Biochemist: Which surface does this minibinder cover on its target, a bacterial HicB-like antitoxin domain-containing protein?

The target sequence is: MRYAIVIEKGESNYGAYVPDLPGCVAVGETLTEVRRLIEEAIEMHLEDMQENQQTIPVPVSTCEYVETRCTKSTSISFSG

The starting binder is: MSKEEFRKLFKRFGKPANVETPREVKDVLRNNAHLLSEEDLEELLEEMHEEVAKNLSETLAEHFVQFIRKLYEKYKAQQ

Backbone model:
Amino acid sequence: MRYAIVIEKGESNYGAYVPDLPGCVAVGETLTEVRRLIEEAIEMHLEDMQENQQTIPVPVSTCEYVETRCTKSTSISFSG
Amino acid sequence: MSKEEFRKLFKRFGKPANVETPREVKDVLRNNAHLLSEEDLEELLEEMHEEVAKNLSETLAEHFVQFIRKLYEKYKAQQ
Repeated sequence: MRYAIVIEKGESNYGAYVPDLPGCVAVGETLTEVRRLIEEAIEMHLEDMQENQQTIPVPVSTCEYVETRCTKSTSISFSG
Repeated sequence: MSKEEFRKLFKRFGKPANVETPREVKDVLRNNAHLLSEEDLEELLEEMHEEVAKNLSETLAEHFVQFIRKLYEKYKAQQ
């Protein structure tokens, strides 16, 4: 069973959440680390639900990339 | 556990973390939720929300708050 995740890049870290599991989150210093941490967070979330005899939510979310026509960054600067 | 010790825990949860932080928060709340009033909880959640929203996003901040509030309500009710 697979749950979609969303990873957000911050200034010095990465955050992740699971659209189909409210409150399932992780933060890591690198992309690799946050991927590992969100996997563990999902396992913990599902273990807690099973311990409480709750129904495991069926994954219904998918994340996809969409190509756009915009190819330029909005910031322009000259480095010295 | 004091309010300040909860503050330190929640701050670690919102930062680049080791693998233990979500489980650590769960374990601490399981054993100590009754020591933190709802008023103090909401104050600490606002502080965490602001920090996470500033460094990451409003969406992530809301998920962090949901994680802690759900656990707090669950374990407080078991007392």

Structural biologist: It covers a strand surface that includes target G15, Y17, V25 and V27, the adjoining loop at G23, and a helix bearing M44 and D48. All structures and rankings here are computed predictions, not measurements.

Biochemist: What does L56→F do in a binder loop?

Structural biologist: It ranks far higher and becomes the baseline. Leucine touches target G15, whereas phenylalanine also reaches E8, G10, N13 and Y14. Glycines leave the backbone exposed, which probably suits a flat ring. Binder N55 also gains hydrogen bonds to target N13 and the E11 backbone.

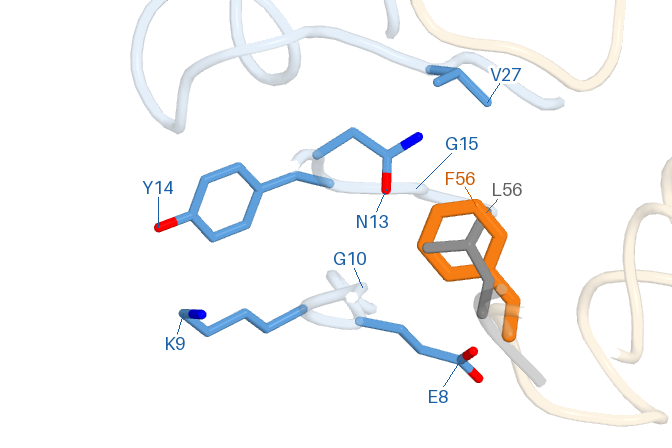
L56→F is shown near target E8, G10 and G15, with the old side chain gray, the new one orange and target residues blue. Each close-up shows one of several predicted models, with close polar atoms joined by dashes; the text counts only contacts that most of the models share.

Biochemist: And G14→F, in the binder's first helix?

Structural biologist: The ranking hardly moves, so glycine stays. Glycine only grazes target V27 and the ring only grazes N13, so the added bulk apparently finds little to rest on.

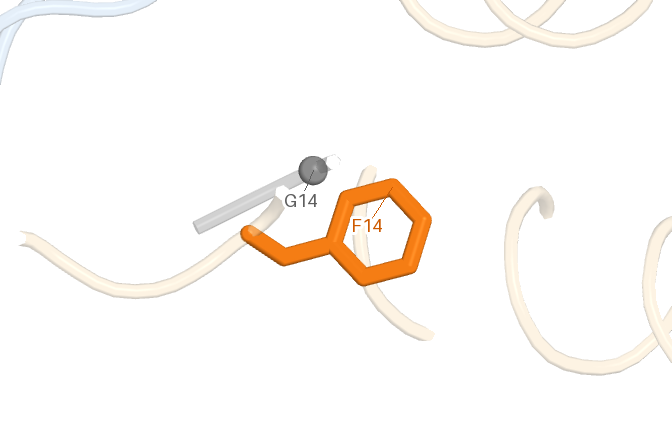
G14→F is shown, with no target residue near enough to draw.

Biochemist: How does R23→I fare in the second helix?

Structural biologist: It ranks about level and is not kept. Arginine lies against target M44 and forms a salt bridge with E47, while isoleucine merely brushes M44. That salt bridge seems dispensable.

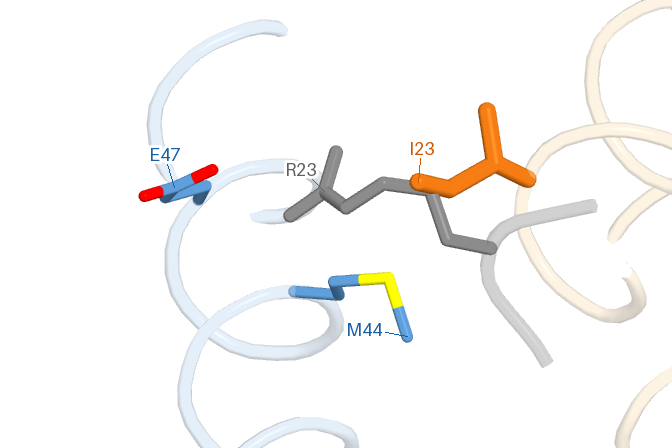
R23→I is shown beside target M44 and E47.

Biochemist: What about F67→T, in the fourth helix?

Structural biologist: That ranks far lower. Phenylalanine contacts target G23, V25 and M44; threonine keeps only G23, adding a hydrogen bond to its backbone. The bond apparently cannot make up for the missing ring.

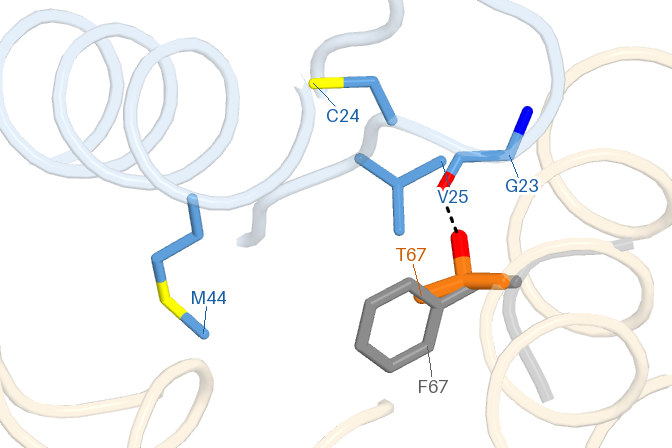
F67→T is shown with target G23, V25 and M44.

Biochemist: And F67→D at the same position?

Structural biologist: It ranks lower, so phenylalanine stays. Aspartate touches target G23 and V25, but M44 loses its contacts with binder positions 23, 26 and 67. A charge probably suits this nonpolar patch poorly, though the contacts do not explain why threonine fares worse.

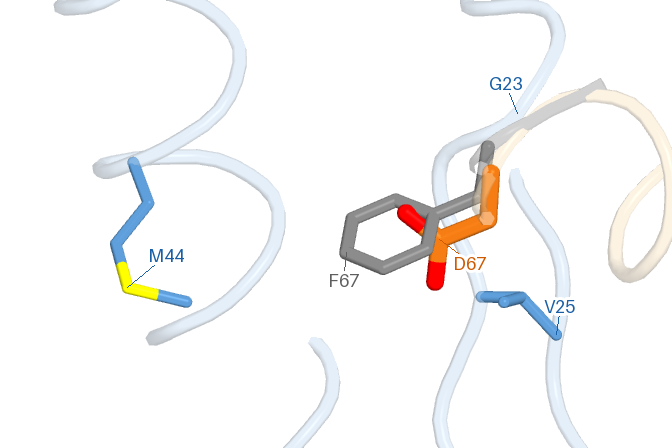
F67→D is shown with target G23, V25 and M44.

Biochemist: What happens with L60→K, earlier in that helix?

Structural biologist: The design ranks far lower, and leucine is retained. Leucine sits against target E8, G15 and Y17, whereas the lysine variant cannot be placed reliably. Burying a charge may be the problem, but there are no dependable new contacts to judge by.

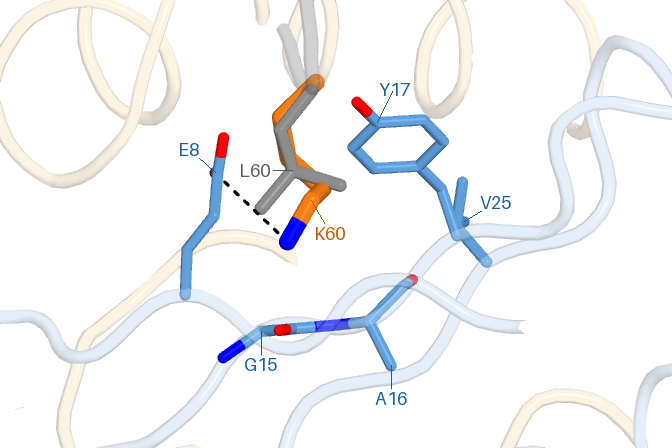
L60→K is shown near target E8, G15 and Y17.

Biochemist: Where does F67→Y rank?

Structural biologist: About even with the baseline, which stands. Tyrosine keeps target G23 but gives up V25 and M44. Taken with threonine and aspartate, this suggests that an aromatic ring matters more than those particular contacts.

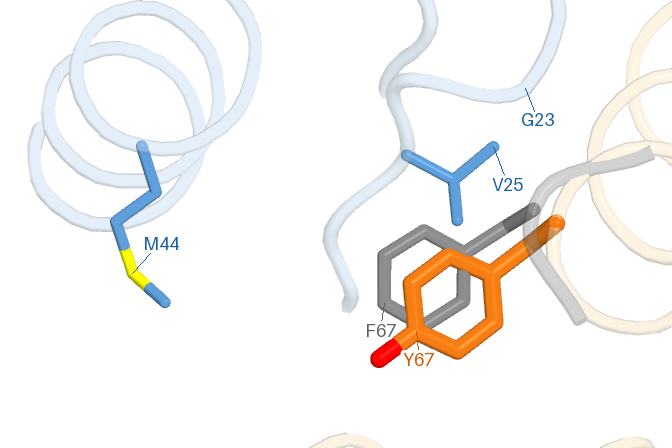
F67→Y is shown with target G23, V25 and M44.

Biochemist: And the replacement L60→Y?

Structural biologist: It ranks much the same, so leucine remains. Tyrosine holds target G15 and Y17 and trades E8 for A16 and V25, while binder F64 loses target V25 and V27. The gains and losses may cancel.

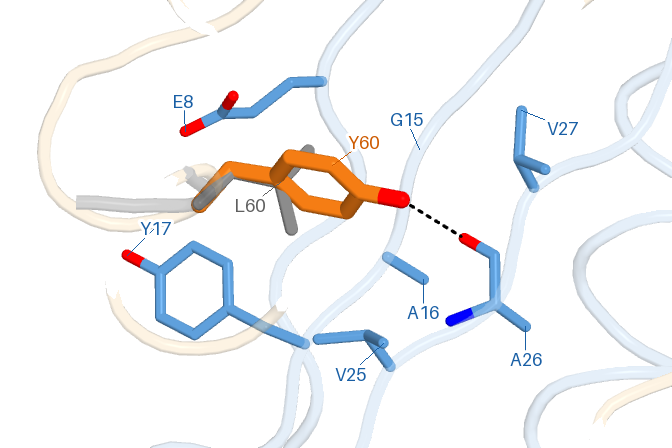
L60→Y is shown among target G15, A16, Y17 and V25.

Biochemist: What does Q66→I do in the fourth helix?

Structural biologist: It ranks higher and joins the baseline. Glutamine's hydrogen bond to the target G23 backbone gives way to packing against target P22 and G23, a loop that plausibly favors a nonpolar partner. Binder T21 also gains contact with target L37, and binder P22 with target A41.

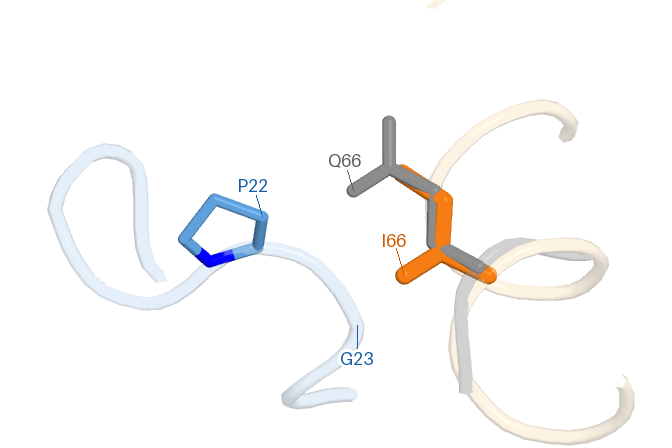
Q66→I is shown beside target P22 and G23.

Biochemist: Back in the binder loop, how does F56→S compare?

Structural biologist: It ranks far lower and is dropped. The ring's broad footprint around target G10 and G15 shrinks to a hydrogen bond with N13. Contacts shift elsewhere too, but both leucine and serine trail phenylalanine, suggesting that coverage counts here.

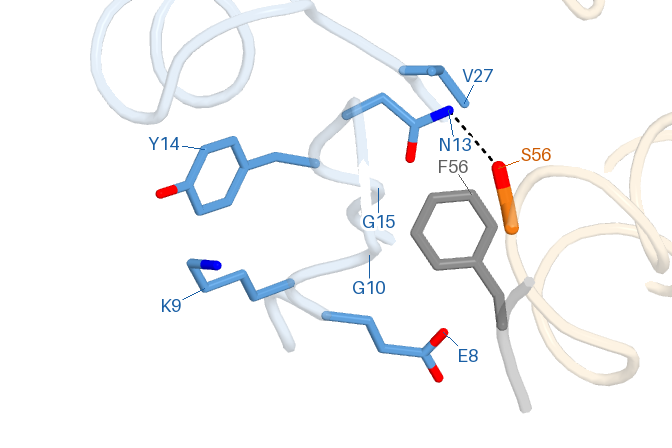
F56→S is shown near target G10, N13 and G15.

Biochemist: What about its neighbor, S57→R?

Structural biologist: This trial ranks lower, so serine stays. Both residues bond to target E8 through their backbone, but arginine replaces serine's side-chain hydrogen bond with simple packing, forming no salt bridge despite the opposite charges. Binder T21 also loses target L37.

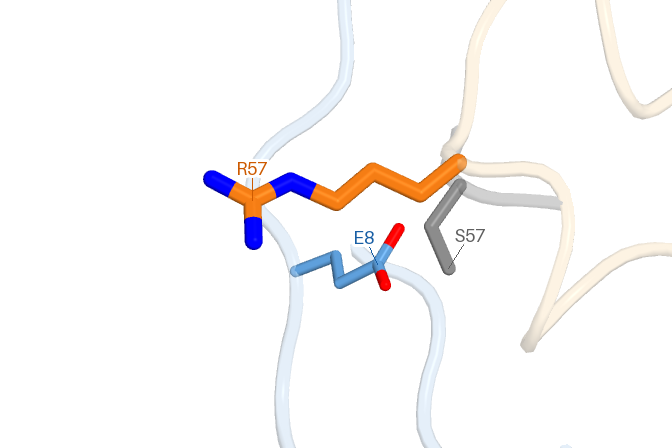
S57→R is shown beside target E8.

Biochemist: How does F67→T fare with binder I66 in place?

Structural biologist: Again it ranks far lower and is discarded. Threonine bonds to the target G23 backbone and loses V25, while binder T21 and P22 lose contacts too. The neighboring isoleucine does not appear to substitute for the ring.

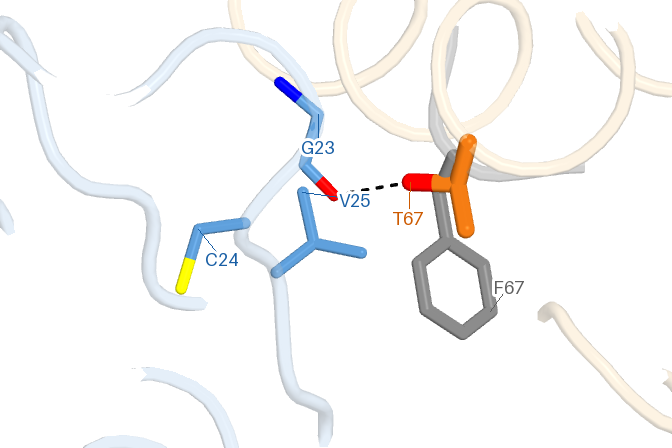
F67→T is shown with target G23, C24 and V25.

Biochemist: And I66→F?

Structural biologist: That ranks lower, leaving isoleucine in place. Phenylalanine meets the same target residues, P22 and G23, while the binder's own P22 loses target A41. The larger side chain finds no new partner and may fit less comfortably.

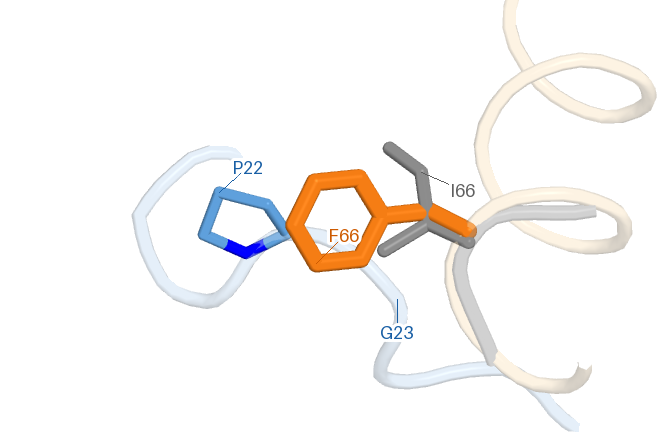
I66→F is shown beside target P22 and G23.

Biochemist: What comes of K70→R, a turn farther along?

Structural biologist: It ranks higher and is carried forward. Lysine only skims target P22 and H45, whereas arginine forms a hydrogen bond with H45. Its longer reach and additional hydrogen-bond donors probably help.

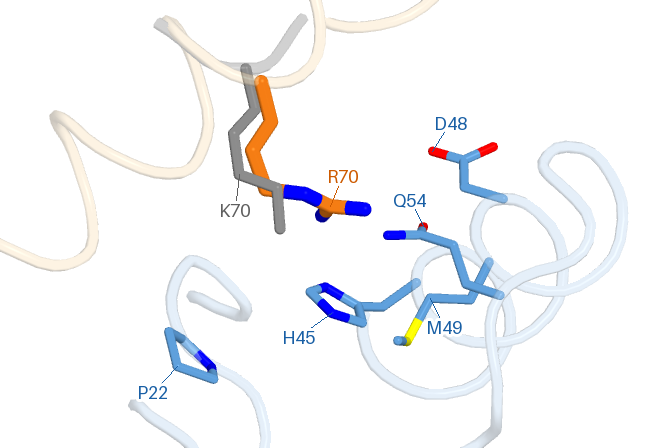
K70→R is shown near target P22, H45 and D48.

Biochemist: What about P22→A/R23→V, in the binder's second helix?

Structural biologist: The pair ranks higher and enters the baseline. Proline contacts target A26 and A41, while alanine meets M44 instead. Valine gives up arginine's salt bridge to target E47 and scarcely reaches M44. Binder A17 now rests against target A26 and V27, with a hydrogen bond between its backbone and that of V27. This may outweigh packing lost at binder T21 and F67, but neither replacement can be credited alone.

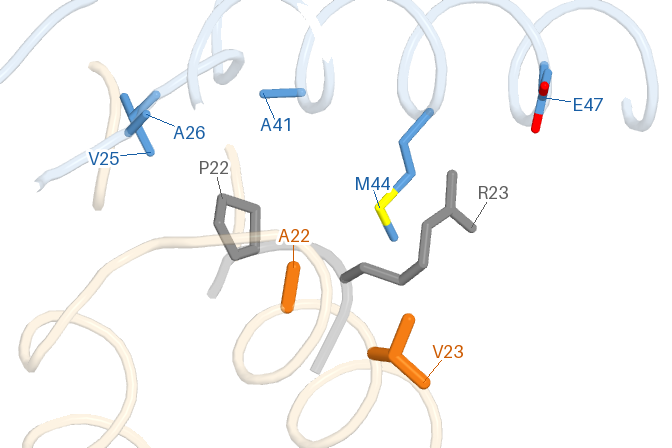
P22→A/R23→V is shown with target A26, A41, M44 and E47.

Biochemist: And S57→R on this baseline?

Structural biologist: The rank is essentially unchanged, and serine is kept. Arginine again retains the backbone bond to target E8 and loses the side-chain one, so that exchange alone cannot explain its earlier drop. The contact between binder T21 and target L37 is already absent here, which might account for the difference.

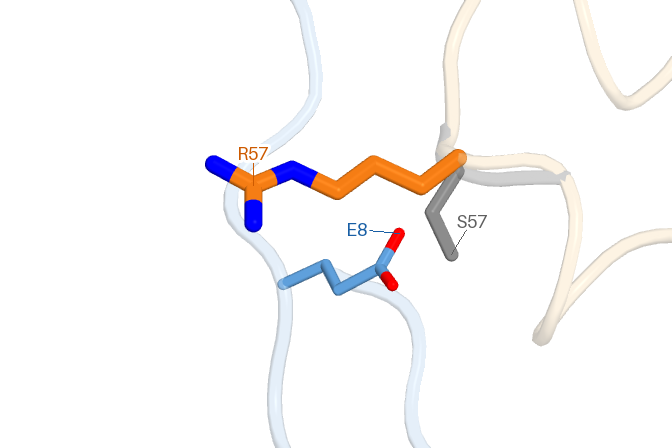
S57→R is shown next to target E8.

Biochemist: Which design ranks highest overall?

Structural biologist: The one carrying P22→A/R23→V/L56→F/Q66→I/K70→R. It ranks far higher than the start, and its interface is confidently predicted.

Its sequence is: MSKEEFRKLFKRFGKPANVETAVEVKDVLRNNAHLLSEEDLEELLEEMHEEVAKNFSETLAEHFVIFIRRLYEKYKAQQ

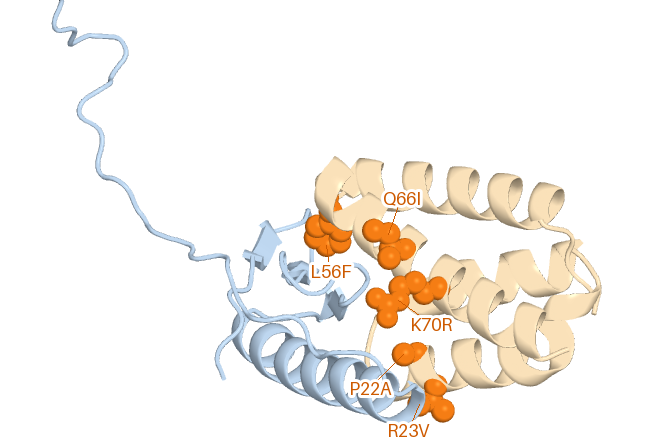
The whole final complex shows the target in pale blue, the binder in pale orange and side chains differing from the start as orange spheres.

Biochemist: So what does this target want from a binder?

Structural biologist: The predictions favor aromatic rings at binder position 56, over target G10 and G15, and at 67, against target G23. Between them, binder L60, H63 and F64 cover the strands around target Y17, V25 and V27, with tyrosine tolerated at 60 and 67. At 66, isoleucine is preferred to glutamine or phenylalanine.

Around that core, binder S57 bonds to target E8, and arginine is favored at 70, where it bonds to target H45 or, in the final design, the target P22 backbone. Binder A22 and V23 are favored as a pair, accompanied by backbone pairing with target V27. The predictions argue against serine at 56, lysine at 60, and threonine or aspartate at 67, and arginine at 57 offers no gain. At both ring positions, trading the aromatic side chain for a hydrogen bond ranks far lower.